Biochemist: What is the target, and how does the starting nanobody sit on it?

The target is a ferric uptake regulator family protein from Priestia koreensis: MLKTKYLTYLKEKGCNCTPQRTMILSYLNDYGDTFISLRTMMKNIKKQNPHITYRTVQRNIYLFVEIGLLTTMIINGQEGFRLNL

The starting nanobody, numbered sequentially along its chain: QVQLQESGGGLVQAGGSLRLSCAGSGRSSRFFEVAWFRQAPGKEREFVSSILVYTGSTVYRDSVKGRFTIARDNAANAVYLQMNSLKPEDTAVYYCAAENIITDETYWGQGTQVTVSS

Predicted starting complex, target first:
């Protein structure tokens, strides 16, 4: 279940809470404090959302970094992402 | 309001080089993708090159590969197009277009003329 605080944060930053954004955030929320890569995200997201594209997920991940919803870190040469709230 | 400004166009002889710049002004100059297009008189506007701002990933029209380079200047918050080995068929008005990361809106510059003489 996605926490209301993330949806409120999106709205405060002028971002629509689209079904795709809500789904990506719900997935990230399940990983808690773990940094995960875009590659790992795509593998799992496609299991339930086979039509979503890499570009769609990528664009929304960098939107979330830009507005402060996600923190990014390089781990073993690979960029990972985690919820910052 | 976001405004895009192209610069660096001009007249050059075949085989020469020009560097075009695309810069945004205003608070909402956070872009996901920046692209260059060109349009010669009487022809359709065509894609030249693009860059994904956050990753540095680039795409080029086949006819410009190896001659043109698109890159981001993070310090200047600008994107440039380095055009080398210019040919008369490169003559066109060059436009930059940028997709805003937050609003998903695409902004266009007013264009800069590039003329390559024989």
């Amino acid at each position: 279940m996605l926490k209301t605080k993330y949806l409120t944060y999106l709205k405060e930053k002028g971002c629509n809470c689209t079904p795709q954004r809500t789904m990506i955030l719900s997935y990230l929320n399940d990983y808690g404090d773990t940094f995960i890569s875009l590659r790992t995200m795509m593998k799992n997201i496609k299991k339930q959302n086979p039509h979503i594209t890499y570009r769609t997920v990528q664009r929304n991940i960098y939107l979330f970094v830009e507005i402060g919803l996600l923190t990014t870190m390089i781990i073993n040469g690979q960029e990972g992402f985690r919820l910052n709230l | 309001q976001v405004q895009l400004q192209e610069s660096g166009g001009g007249l050059v002889q075949a085989g020469g080089s020009l560097r075009l710049s695309c810069a945004g002004s205003g608070r909402s100059s956070r872009f996901f993708e920046v692209a260059w297009f060109r349009q010669a008189p009487g022809k359709e506007r065509e894609f030249v090159s693009s860059i994904l701002v956050y990753t540095g990933s680039t795409v080029y029209r086949d006819s410009v590969k190896g001659r043109f380079t698109i890159a981001r200047d993070n310090a200047a918050n600008a994107v440039y197009l380095q055009m080398n080995s210019l040919k008369p068929e490169d003559t066109a008005v060059y436009y930059c277009a940028a997709e805003n990361i937050i609003t998903d809106e695409t902004y266009w510059g007013q264009g800069t003329q590039v003329t390559v003489s024989s």

Structural biologist: All structures and outcomes here come from a prediction model, so real binding may differ. The nanobody sits on a helical surface carrying target R55, R59, Y62, L63 and E66. Its CDR1 supplies R30, F32 and E33, CDR2 supplies Y54 and T55, and CDR3 gathers around target R59.

Biochemist: In CDR3, E99 forms a salt bridge with target R59. What does E99Y do?

Structural biologist: Predicted binding is far weaker, and the model cannot place the variant reliably. The arginine probably needs a negative partner here, and tyrosine is both neutral and bulkier.

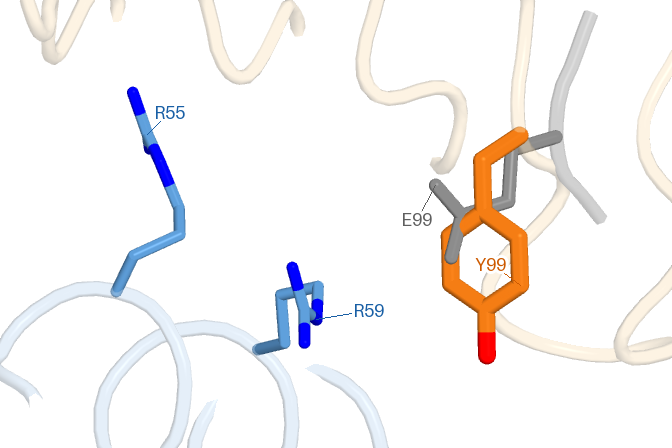
E99Y beside target R55 and R59, with the old side chain gray, the new one orange and target residues blue. Each close-up shows one of several predicted models, with close polar atoms joined by dashes; some don't hold up in repeat predictions, and the text doesn't count them.

Biochemist: The binder's Y54 packs against target Y62 and hydrogen-bonds to E66. How about Y54H?

Structural biologist: It scores about the same, so the working design stays. Histidine keeps both interactions, presumably because it too is a flat ring with a polar edge. Binder I101 now also touches E66, while R30 trades its packing there for a hydrogen bond to that residue's backbone.

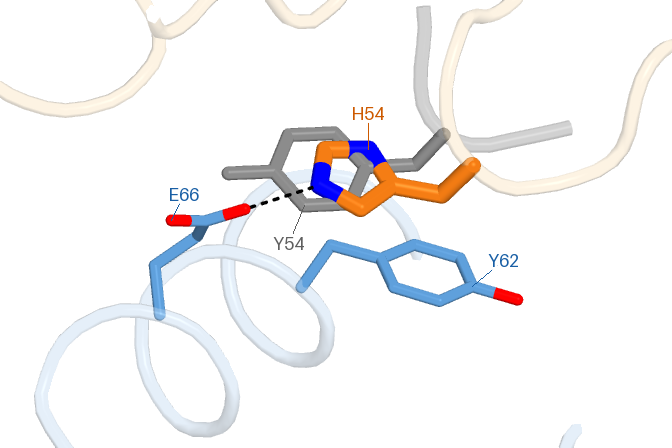
Y54H with target Y62 and E66.

Biochemist: Take Y54M, E99V, I101V and D104E together. Besides the contacts of Y54 and E99, I101 packs against target R59, Y62 and L63, and D104 forms a salt bridge with R59.

Structural biologist: This is a poorer predicted binder, with no dependable pose. Losing the charge at 99 is a plausible cause, but the mutations cannot be separated.

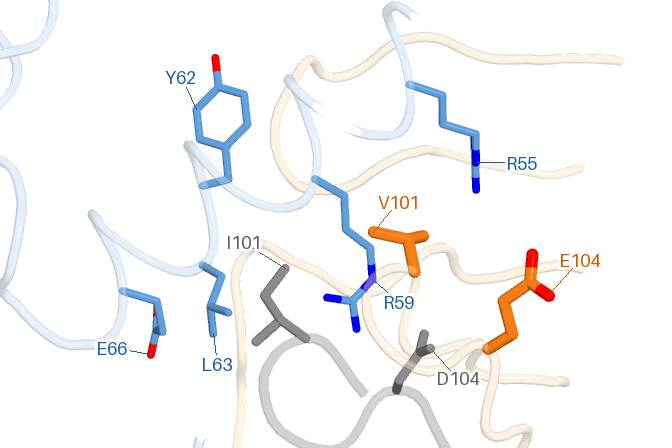
I101V and D104E, overlaid on the earlier pose, with target R55, R59, Y62, L63 and E66.

Biochemist: T55 rests against target Y62, and N100 makes a backbone hydrogen bond to R59. What happens with T55D and N100V?

Structural biologist: Predicted affinity is essentially unchanged, and neither is kept. D55 gives up the packing for a hydrogen bond to target Q58, perhaps an even trade. V100 retains the bond to R59, which needs only its backbone.

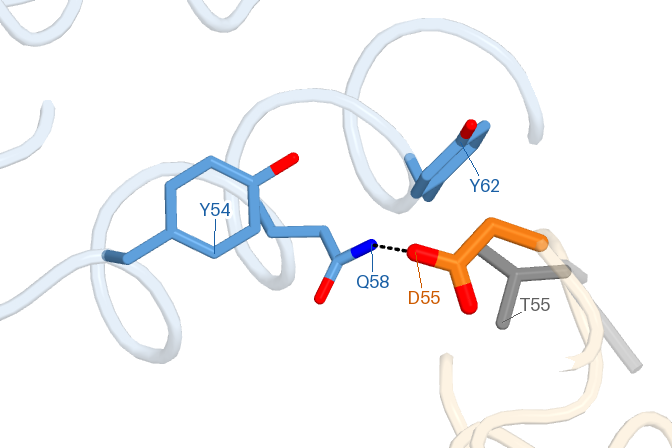
T55D with the target's Y54, Q58 and Y62.

Biochemist: And I101V with I102F? I101 lies against target R59, Y62 and L63, while I102 only grazes K13, C15, R59, L63 and I67.

Structural biologist: The pair scores far below the working design, and its placement is uncertain. Valine may cover too little of the hydrophobic patch, or phenylalanine may crowd its neighbors.

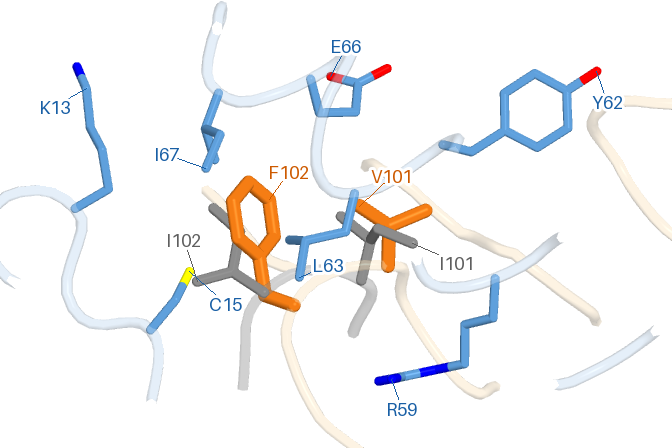
I101V and I102F with target K13, C15, R59, Y62, L63, E66 and I67.

Biochemist: What about I102N with T106I? I102 has only those glancing contacts, and T106 has no steady one.

Structural biologist: Predicted binding is stronger, and this becomes the working design. N102 hydrogen-bonds to the backbone of target G14, bonds to R21 through both side chain and backbone, and packs against C15 and L63. Binder F32 gains contact with Q58, N100 loses its bond to R59, and I106 stays off the interface. The small amide probably satisfies polar groups that isoleucine cannot, though this pair does not isolate it.

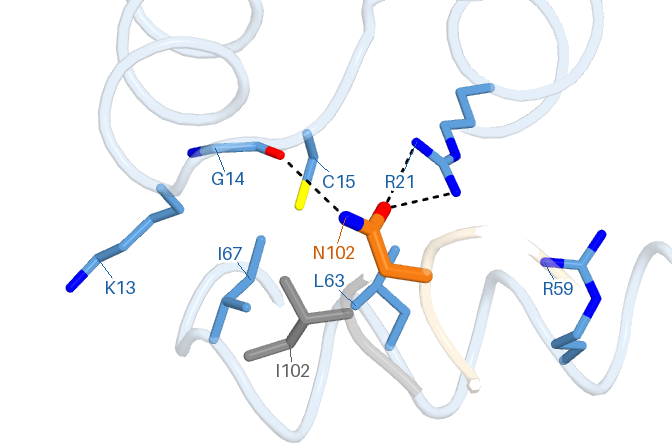
I102N with target K13, G14, C15, R21, R59, L63 and I67.

Biochemist: Now consider E33L, E99R, I101N and N102M. E33 pairs with target R55, E99 now with both R55 and R59, I101 covers L63, and N102 holds G14 and R21.

Structural biologist: Predicted affinity decreases sharply, and no reliable pose emerges. Removing both glutamates and setting an arginine near the target's arginines is probably unfavorable, although the hydrophobic contact and the amide disappear too.

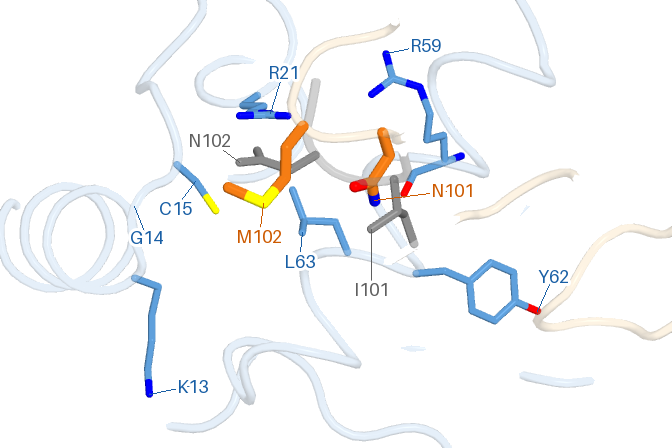
I101N and N102M, overlaid on the earlier pose, with target K13, G14, C15, R21, R59, Y62 and L63.

Biochemist: How do R30D, Y54V, T103G and D104G fare? R30 now just brushes target E66, and T103 brushes R59. Y54 still contacts Y62 and E66, and D104 pairs with R59.

Structural biologist: The variant is predicted to bind much worse, and its position is unresolved. Possible causes include the lost ring at 54, an acid near target E66, and glycines loosening CDR3.

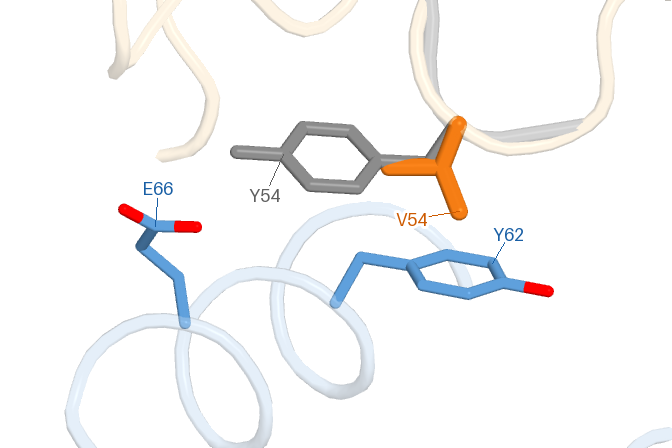
Y54V, overlaid on the earlier pose, with target Y62 and E66.

Biochemist: What about Y54N alone, replacing the ring that meets target Y62 and hydrogen-bonds to E66?

Structural biologist: It is a much poorer predicted binder, without a trustworthy pose. Asparagine can hydrogen-bond but has no ring. Since histidine is tolerated, I infer that a flat surface against Y62 matters.

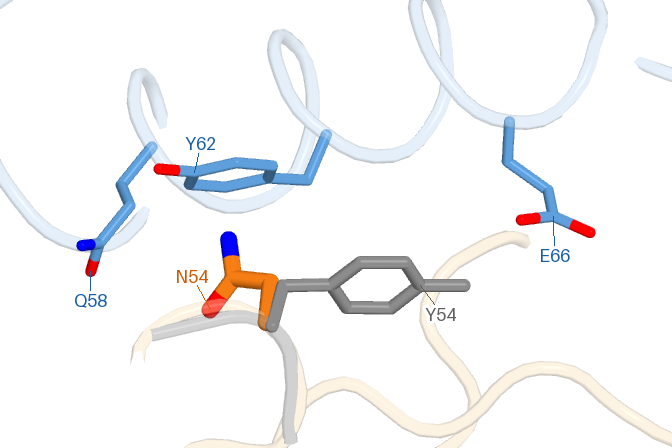
Y54N, overlaid on the earlier pose, with target Q58, Y62 and E66.

Biochemist: Suppose we combine R30N, F32L, Y54F and N102D. R30 skims target E66, F32 packs against R55, Q58 and R59, Y54 meets Y62 and E66, and N102 bonds to G14 and R21.

Structural biologist: That scores far below the working design, with no clear placement. Phenylalanine keeps a ring at 54, but leucine removes the one at 32, and aspartate cannot donate a hydrogen bond to a backbone carbonyl. Any of the mutations could contribute.

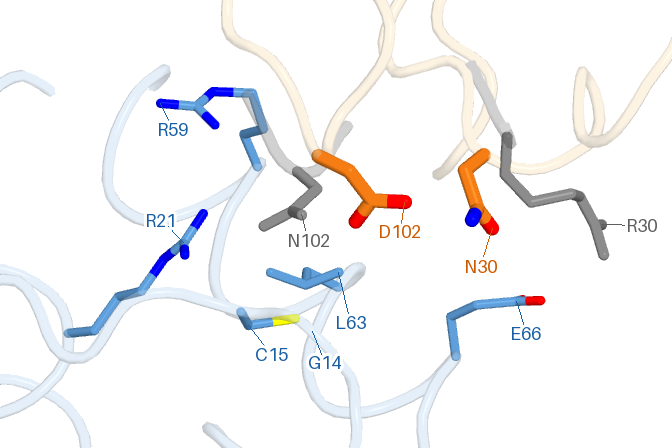
N102D and R30N, overlaid on the earlier pose, with target G14, C15, R21, R59, L63 and E66.

Biochemist: And Y54W, N100G, I101V and N102R? N100 hardly reaches target R59, whereas Y54 and I101 both lean on Y62, and N102 engages G14 and R21.

Structural biologist: Predicted binding is much weaker, and the pose is unreliable. Arginine at 102 might repel target R21, or tryptophan might be too large. I101V has appeared only alongside other mutations, so its own cost is unknown.

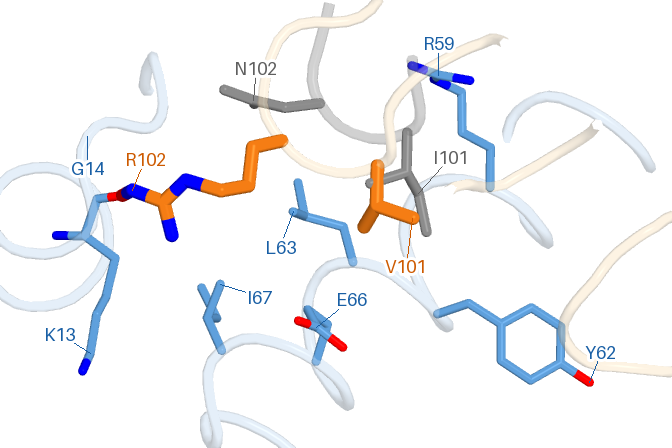
N102R and I101V with target K13, G14, R59, Y62, L63, E66 and I67.

Biochemist: D104 packs against target R59 and forms a salt bridge with it. What does D104S do?

Structural biologist: Predicted affinity increases, and the mutation joins the working design. Serine makes only faint contact with R59, so the contacts do not explain the gain. With binder E99 already pairing with that arginine, a second acid may be unnecessary.

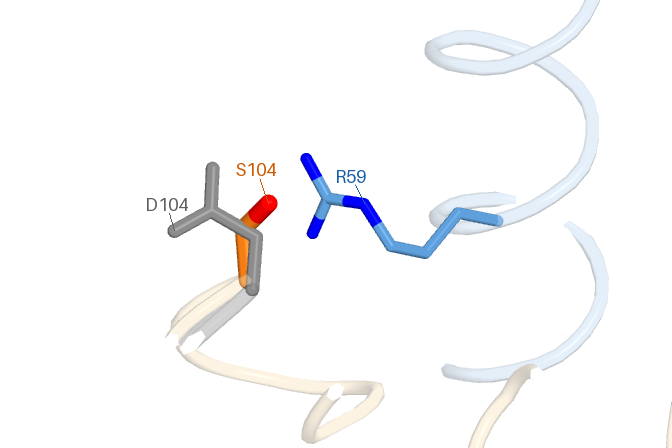
D104S with target R59.

Biochemist: Then take S28T, Y54H, S57T and E105K. Of the old residues, only Y54 steadily touches the target, at Y62 and E66.

Structural biologist: The variant scores above the working design and replaces it, carrying all these mutations forward. H54 packs against Y62 but loses the contacts with E66, and the others stay off the interface. Y54H alone is neutral in the starting design, so the benefit may be indirect, and no single mutation can be credited.

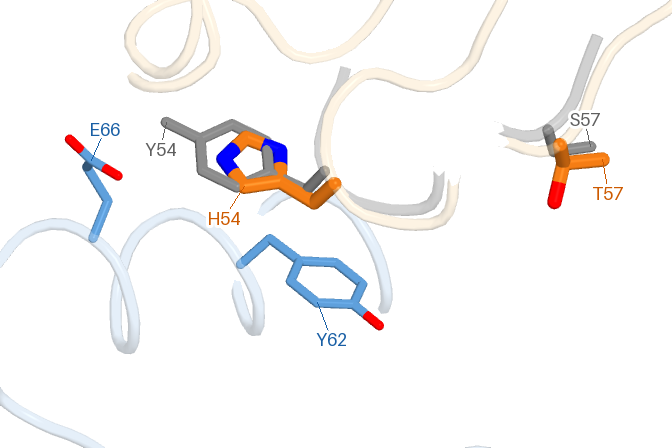
Y54H and S57T with target Y62 and E66.

Biochemist: N102 hydrogen-bonds to target G14 and R21 and packs against C15 and L63. What if N102I restores the original residue?

Structural biologist: It is predicted to bind far worse. Isoleucine keeps the packing and the backbone bond to R21, but the side-chain hydrogen bonds vanish, and neighboring I101 loses its hold on target R59. This single mutation suggests that the amide both anchors the loop and positions its neighbor.

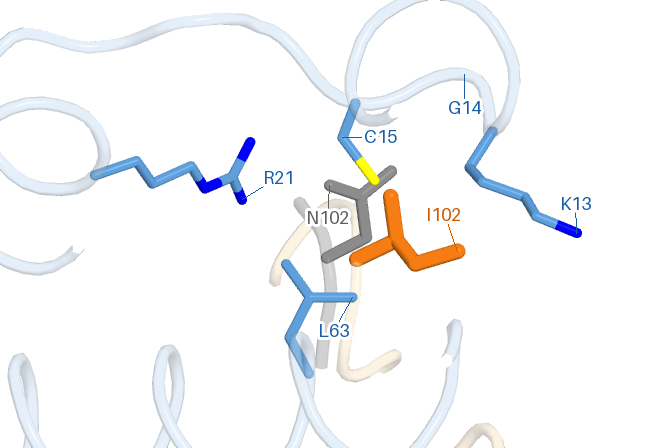
N102I with target K13, G14, C15, R21 and L63.

Biochemist: How about F32S, E33P, L52Y and S104Y? F32 lies across target R55, Q58 and R59, and E33 pairs with R55. L52 lightly touches R55 and Q58, as S104 does R59.

Structural biologist: Predicted affinity decreases greatly, leaving no settled pose. CDR1 loses a ring and a charge, while proline and the tyrosines may distort or crowd the loops. Their shares cannot be told apart.

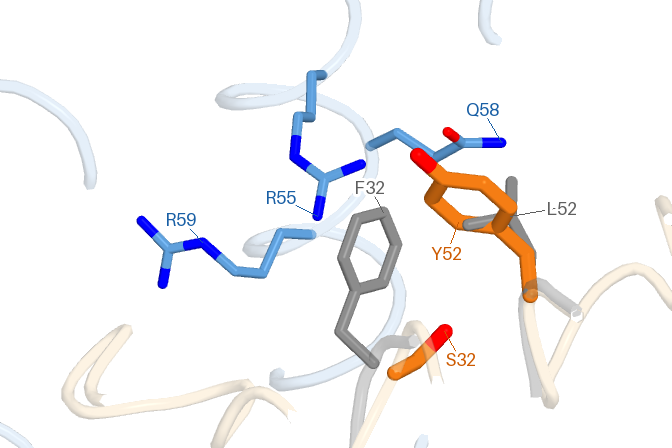
F32S and L52Y, overlaid on the earlier pose, with target R55, Q58 and R59.

Biochemist: And S29A, F32L, T55S and N100Y? S29 now hydrogen-bonds to target E66, F32 covers R55, Q58 and R59, T55 touches Y62, and N100 grazes R59.

Structural biologist: This scores far below the working design, and the model finds no convincing placement. Every variant lacking F32 fares badly, which hints that its ring matters, but each carries other mutations.

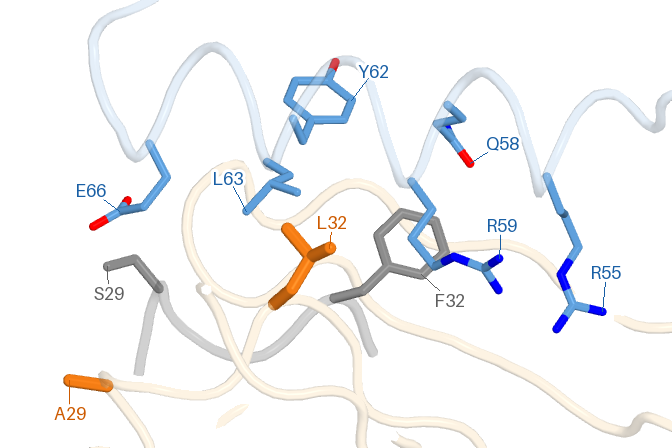
F32L and S29A with target R55, Q58, R59, Y62, L63 and E66.

Biochemist: Which design is best overall?

Structural biologist: The one carrying S28T, Y54H, S57T, I102N, D104S, E105K and T106I. Its predicted binding is far stronger than the starting design's, and its interface is modelled with confidence.

Its sequence is: QVQLQESGGGLVQAGGSLRLSCAGSGRTSRFFEVAWFRQAPGKEREFVSSILVHTGTTVYRDSVKGRFTIARDNAANAVYLQMNSLKPEDTAVYYCAAENINTSKIYWGQGTQVTVSS

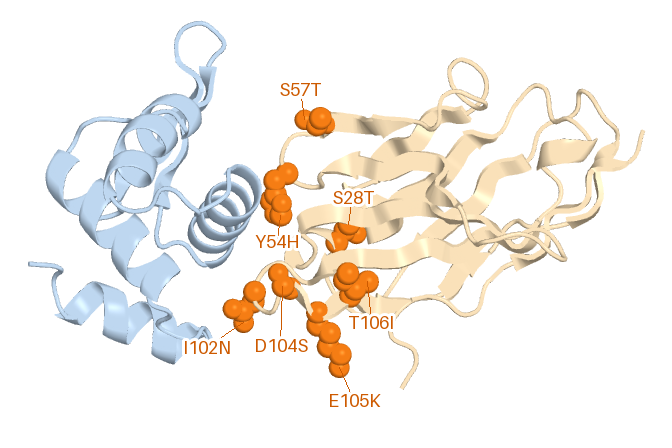
The final complex, with the target pale blue, the binder pale orange and side chains that differ from the start as orange spheres.

Biochemist: So what does this target want from a binder?

Structural biologist: The predictions favor glutamate at binder position 99, facing target R55 and R59, and asparagine at 102, bonding to R21 and the loop backbone at G14. They also favor a ring with a polar edge at 54, tyrosine or histidine, against target Y62. Single mutations support each of these.

The rest of the modelled interface is less directly tested. Binder E33 pairs with R55, F32 lies across R55, Q58 and R59, and hydrophobic I101 covers R59, Y62 and L63. Binder S29 hydrogen-bonds to E66, and T55 touches Y62.

The predictions argue against removing the acid at 99, the ring at 54 or the amide at 102, and against replacing several of the main contact residues at once. Not every salt bridge is worth keeping, however, since serine is favored over aspartate at 104.